User: The target is an HTH domain protein from Lachnoanaerobaculum saburreum: MYDKEGNKEGNKEGNKDVSYSDLNETQKVILQAIKNNPNITKREIQEKIGKGKTAVDRGISNLKEKGYIEHIGSNRTGYWKILR
The starting antibody Fv is: VH: EVQLLESGGGLVQPGGSLRLSCGASGFIVNNYRMSWVRQAPQKGLEWVSGIIVSTGTTNYADSVKGRFTISRDNSRNTVYLQMNSLRAEDTAIYYCAKAQVYDDDDSGKVKSAPWGQGTLVTVSS VL: DIVMTQSPDSLAVSLGERATINCKSSQSLYDGFFEKNRLAWYQQKPGQPPKVLISWASIRVSGVPDRFSGSGSGTDFTLTINSLQAEDVAVYFCQQTLSYPWTFGQGTRLEIK

Structure prediction before any mutation:
């Protein structure tokens, strides 16, 4: 269903850079995997995108530093918050 | 080429205010965490404040909370530091810094992320 | 706040020799998610802004010569400069980025002997 004007739109999508011109392909696919499942683990990301632990860690680090995601929770038991 | 240019420093009386600017070129500030770091004369470095520009989420050192405000203007590709109730101990060179990220080429190295040249703030009684 | 303590405060090393600078943190800098330590090393030459040399305790920033290396974990870290060059005269700082406020060591001044 749509916003109060009846428009079909993700105001969330309209507020975010859906082209992701500042991300490489690995970062884009990691971001998409997280968007699809905010509880996804690093190992599940590795399996989904076919990349090793090091590549996934670097991509996640860049996504955090670029303000796309934030890990919520303490002691490694949290989930991913999508920021943009 | 990433470049940062700080400006707005100067001489001010205790209790006064200044607004620092950090103009960026070679990247879009909205895509990064940005920080202010200061260095007092003959002293070390002190992180002052940071902002996730896209969300506006901010953090401050305890020494400046309630007195300093970090902000941004995406149309000017610029980050600001509003400094109020200035004290002698705020005297420093203020640097702006962009977040470090891994190189896109999968080399495993971190990209060079130069700081600006800094702007001097002198708070003199 | 995590206190960062460097040693020595200053040192002099002959050209071509090894310089070693130590940094100790009051708490572990280990990031369990990334399985790495959140420690960076900076170089600052007179009249210039600081420049990042090493991130994640041991990862060189692009363009930094191979003679610079970082090692250590937990609370004890080392910056090593092999085969010291004249242009390496600077003040060196360590920094932690594990928890706010991010904090720096007091600096170590390196001179050529």
How does it sit?

Advisor: The structures and binding outcomes here are all computed, not measured. Antibody residues carry HC (heavy chain) or LC (light chain), numbered sequentially along each; all others are the target's.

LC F33 and LC F34 pack around target I60, while LC E35 forms a salt bridge with K53. HC R33 holds E65 through a salt bridge and a backbone hydrogen bond. HC V101 and HC Y102 lie along the helix from R58 to K66.

User: LC G32 has no steady target contact. LC G32E: keep or toss?

Advisor: Keep; predicted binding improves, making this the best design so far. The pose shifts, but the glutamate only grazes N75, so its contacts don't explain the gain.

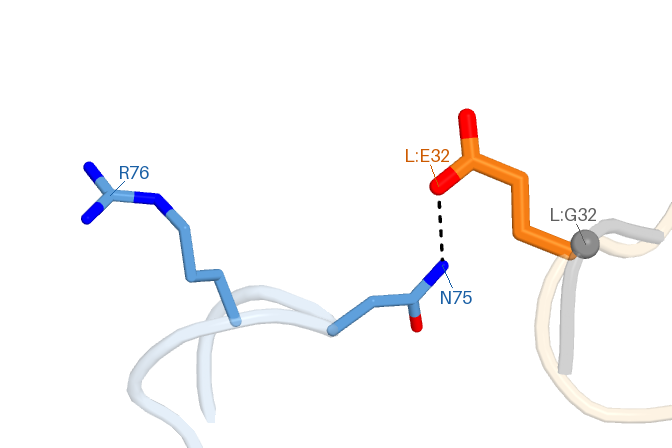
LC G32E near target N75 and R76, with the old residue gray, the new orange and the target blue. Only one of the repeated predictions is pictured each time, with dashes for its possible hydrogen bonds; the discussion ignores those that don't recur across predictions.

User: HC Q100 brushes E65, and LC E32 brushes N75. Is HC Q100H with LC E32G worth synthesizing for tighter binding?

Advisor: No, it is predicted to bind worse. Both faint contacts persist in a shifted pose. Undoing the helpful glutamate is a likely cause, though the histidine may contribute.

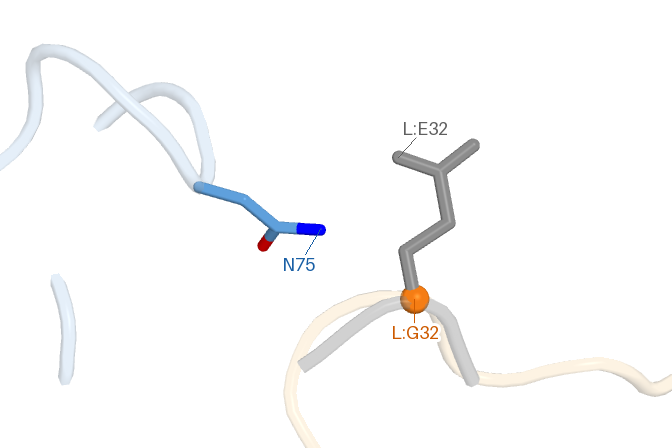
LC E32G near target N75, with the old binder overlaid on the new pose.

User: HC T55 rests on L83, and HC V101 on N62. Classify HC T55V with HC V101L: enhancing, neutral or detrimental?

Advisor: Enhancing, by prediction, and both carry forward. The new valine stays against L83, while the leucine reaches N62, E65 and K66. Losing a hydroxyl may suit nonpolar L83, and the longer leucine may cover the helix better; neither effect is isolated.

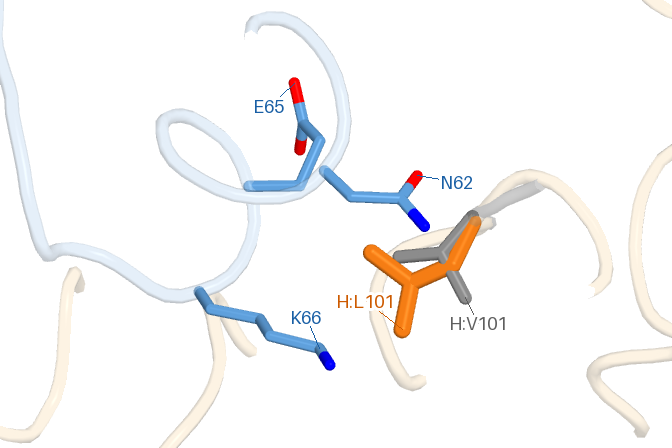
HC V101L with target N62, E65 and K66.

User: HC R33 salt-bridges E65, and LC E32 grazes N75. Will the target be bound less tightly after HC R33S with LC E32A?

Advisor: Yes, much less tightly in the model. Serine hydrogen-bonds to the E65 backbone but cannot pair with its charge, and alanine still grazes N75. The lost salt bridge probably matters, though the glutamate goes too.

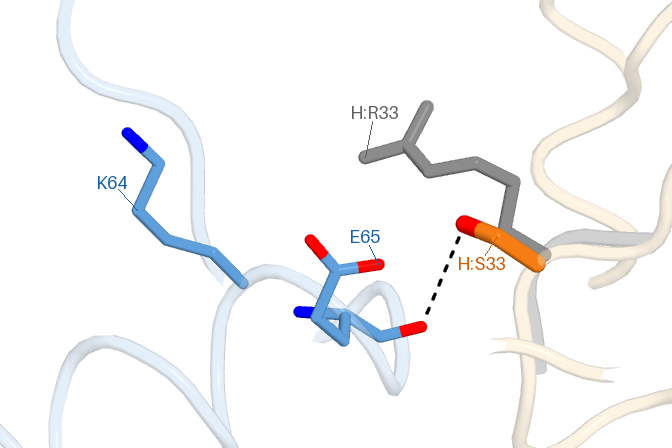
HC R33S with target K64 and E65.

User: HC Y32 leans on K66, while LC Y30 has no stable contact. What happens with HC Y32N and LC Y30L?

Advisor: Predicted binding increases, giving a new best design so far. The asparagine only skims E65 and K66, and the leucine makes no lasting contact. However, HC D104 now meets N24, and HC D106 gains a backbone hydrogen bond to R58. Removing bulk may let their loop settle, but either substitution could be responsible.

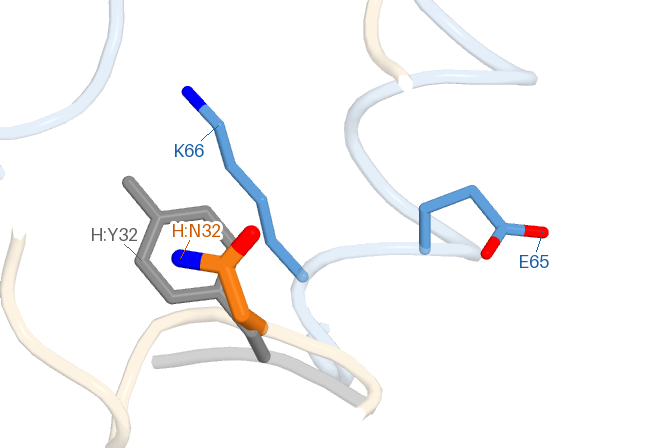
HC Y32N with target E65 and K66.

User: HC I52 just reaches G67, and HC L101 covers N62, E65 and K66. HC I52F with HC L101S: keep or toss?

Advisor: Toss; modelled binding worsens sharply. Phenylalanine presses on E65 and G67, but serine keeps only a trace of contact with N62. The pose shifts, and although HC D104 gains a salt bridge to K66, packing on D22 and backbone bonds to R84 and E65 are lost. Added bulk and lost leucine packing may both unseat the antibody.

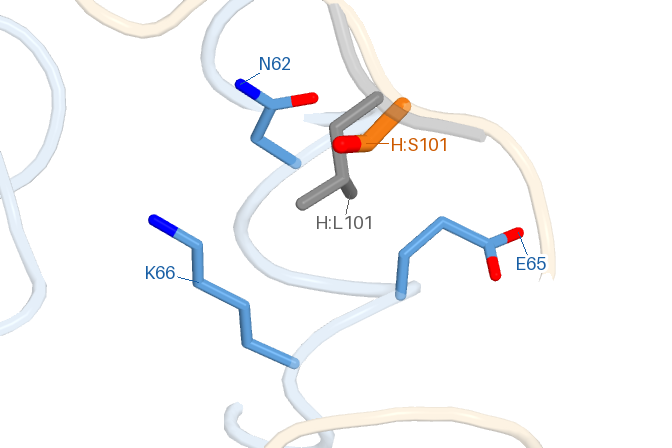
HC L101S with target N62, E65 and K66.

User: HC N32 skims E65 and K66, and HC R33 pairs with E65. Is HC N32Y with HC R33K worth making?

Advisor: No, weaker binding is expected. Tyrosine regains K66, while lysine keeps the backbone bond and touches E65 without a salt bridge. The contacts of HC D104 and HC D106 vanish. Lysine may lack arginine's geometry, and tyrosine may disturb that loop.

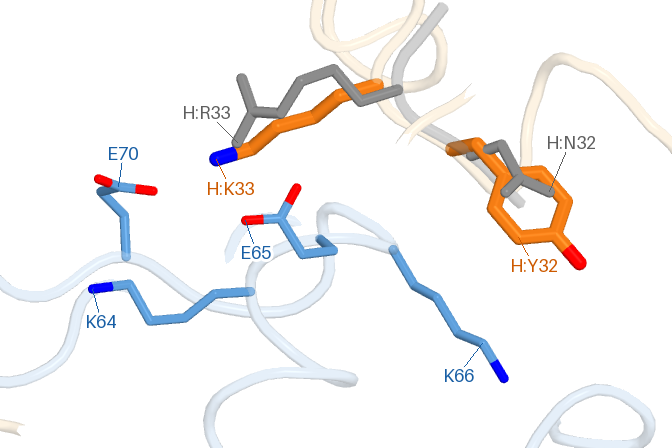
HC R33K and HC N32Y with target K64, E65, K66 and E70.

User: LC E32 and LC W56 lightly touch N75 and S61, respectively. How would you classify LC E32T with LC W56N?

Advisor: Strongly detrimental in the prediction, with no reliable pose. Such faint contacts don't explain this; perhaps the tryptophan supports neighbouring loops.

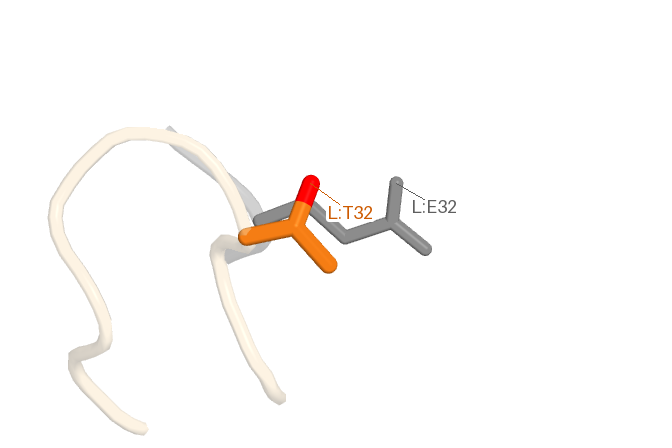
LC E32T, with the variant overlaid on the earlier pose and no target residue close enough to draw.

User: HC N32 skims E65 and K66, and LC E32 skims N75. Is binding looser after HC N32D with LC E32R?

Advisor: Yes, it is predicted to be looser. Aspartate grazes only E65, and arginine grazes N75. An acid beside E65 may be repelled, though the LC charge reversal could also hurt.

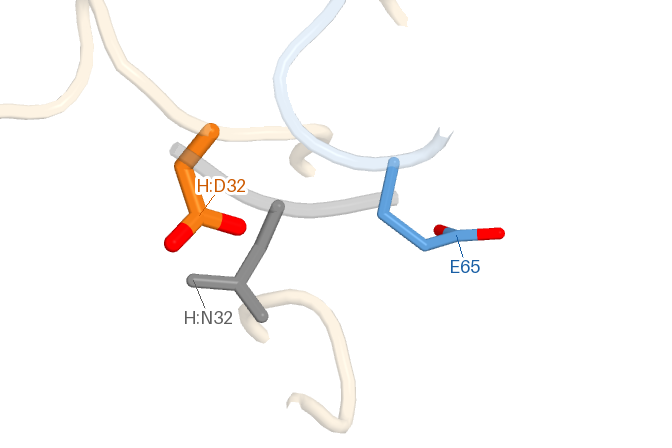
HC N32D with target E65.

User: HC G108 brushes R58, while LC F34 nestles among D57, I60, S61 and K64. What follows from HC G108D with LC F34N?

Advisor: Computed binding drops steeply, and no dependable pose emerges. Small, polar asparagine probably cannot replace the ring against the helix, although losing glycine could also strain the HC loop.

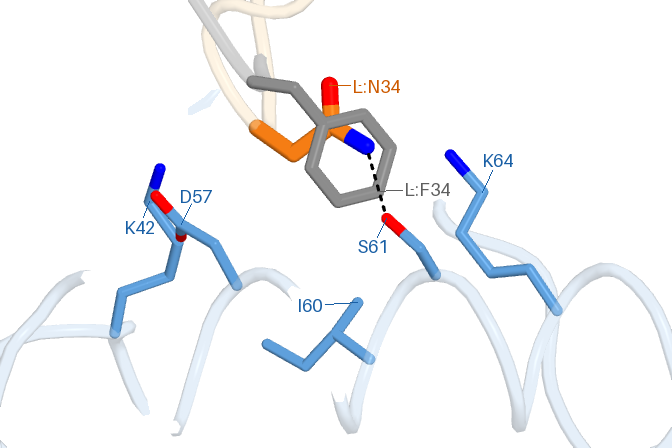
LC F34N with target K42, D57, I60, S61 and K64.

User: HC D106 has a backbone bond to R58, and LC F34 covers that same helix patch. HC D106N with LC F34N: keep or toss?

Advisor: Toss; predicted binding is far worse, again without a trustworthy pose. The shared LC F34N is the likely cause, though it never appears alone.

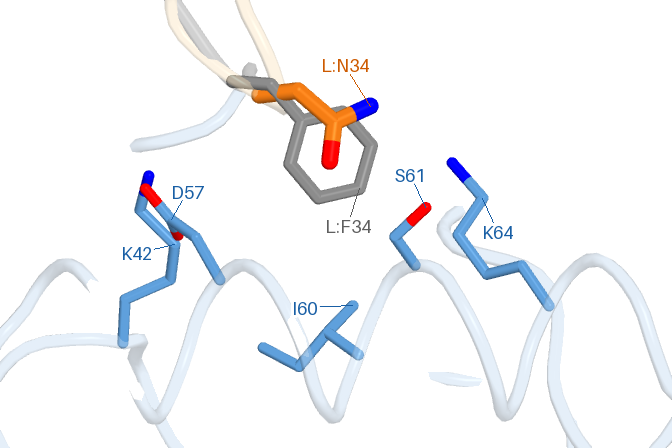
LC F34N overlaid on the earlier pose, with target K42, D57, I60, S61 and K64.

User: HC N32 brushes E65 and K66, and LC R38 sits near K64, another positive charge. Is HC N32Y with LC R38Y worth synthesizing?

Advisor: No, it is expected to bind far worse. HC Y32 meets K66, and LC Y38 grazes K64 and E65. The pose shifts: LC F34 gains H71, but LC F33 leaves I60 and LC E35 approaches the like-charged D57. This rearrangement seems to outweigh any relief from repulsion at K64.

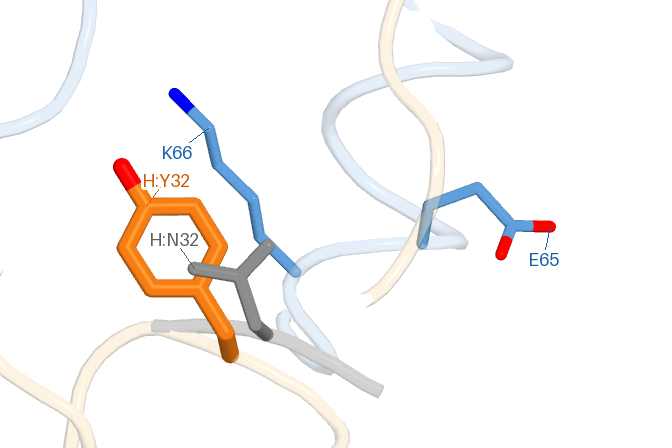
HC N32Y with target E65 and K66.

User: HC Y102 lies on R58 and S61 with a backbone bond to N62, and LC F34 covers the I60 patch. Is HC Y102A with LC F34D enhancing, neutral or detrimental?

Advisor: Severely detrimental as modelled, leaving no convincing pose. Removing two rings probably strips much of the helix packing, and aspartate may also repel D57.

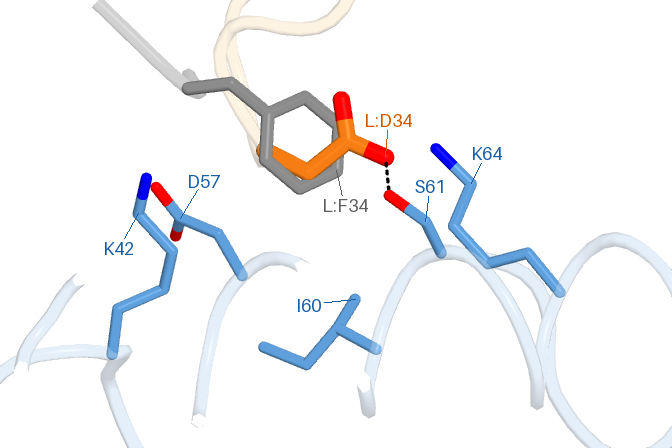
LC F34D with target K42, D57, I60, S61 and K64.

User: HC S54 rests against R84, and LC R38 is near K64. Will HC S54Y with LC R38S weaken binding?

Advisor: Yes, according to the prediction. Tyrosine still contacts R84, the new serine has no steady partner, and HC D104 loses its backbone bond to N24. LC R38 may help shape the site despite its charge, or the tyrosine may fit poorly.

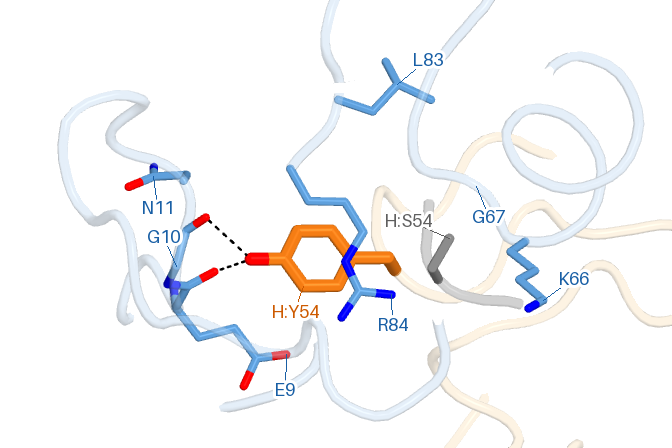
HC S54Y with nearby target residues, including K66, G67, L83 and R84.

User: HC L101 spans N62, E65 and K66. What happens in a trial of HC L101H?

Advisor: Predicted binding decreases. Histidine retains N62 and K66 but loses E65. HC R33 gains contacts with K64 and E65, while HC D104 trades N24 packing for a hydrogen bond to N62. Nonpolar leucine probably fits the carbon stems of the helix side chains better.

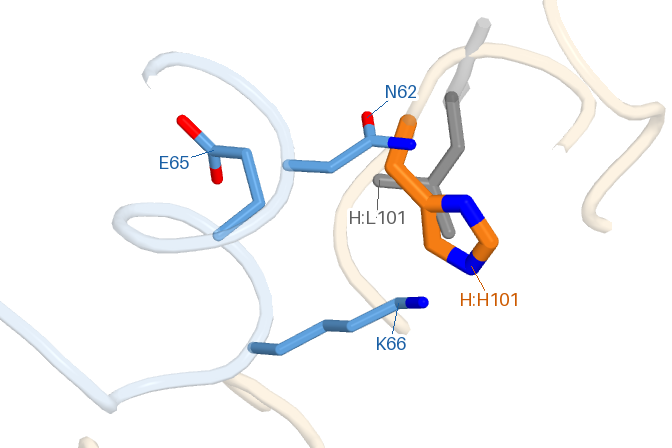
HC L101H with target N62, E65 and K66.

User: Which design is best overall?

Advisor: The one carrying HC Y32N, HC T55V, HC V101L, LC Y30L and LC G32E: VH: EVQLLESGGGLVQPGGSLRLSCGASGFIVNNNRMSWVRQAPQKGLEWVSGIIVSVGTTNYADSVKGRFTISRDNSRNTVYLQMNSLRAEDTAIYYCAKAQLYDDDDSGKVKSAPWGQGTLVTVSS VL: DIVMTQSPDSLAVSLGERATINCKSSQSLLDEFFEKNRLAWYQQKPGQPPKVLISWASIRVSGVPDRFSGSGSGTDFTLTINSLQAEDVAVYFCQQTLSYPWTFGQGTRLEIK
Its predicted binding is far better than the starting design's, with moderate confidence in the interface.

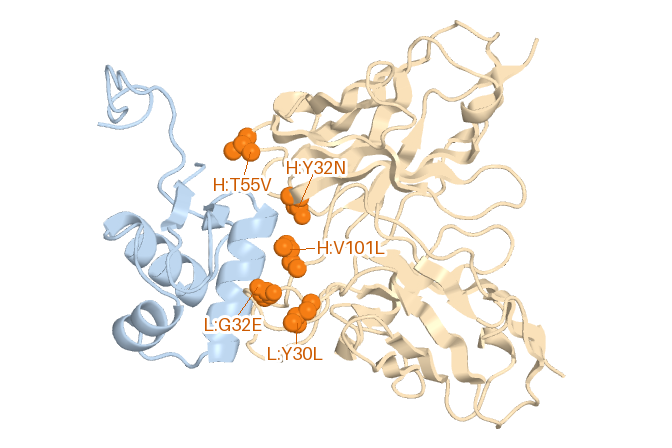
The final complex, with the target pale blue, the binder pale orange and substituted side chains as orange spheres.

User: What does this target want from a binder?

Advisor: The predictions favor covering the helix from D57 to K66 with aromatic rings at LC F33, LC F34 and HC Y102, plus leucine at HC 101. Around that core, they favor HC R33 paired with E65 and retain LC E35 opposite K53. Glutamate at LC 32 helps for unclear reasons, while HC N32, HC V55 and LC L30 have support only from paired substitutions.

They disfavor polar replacements at HC 101. On evidence from pairs, they also disfavor small polar residues at LC 34, tyrosine or aspartate at HC 32, and replacing HC R33, LC W56 or even the seemingly ill-placed LC R38.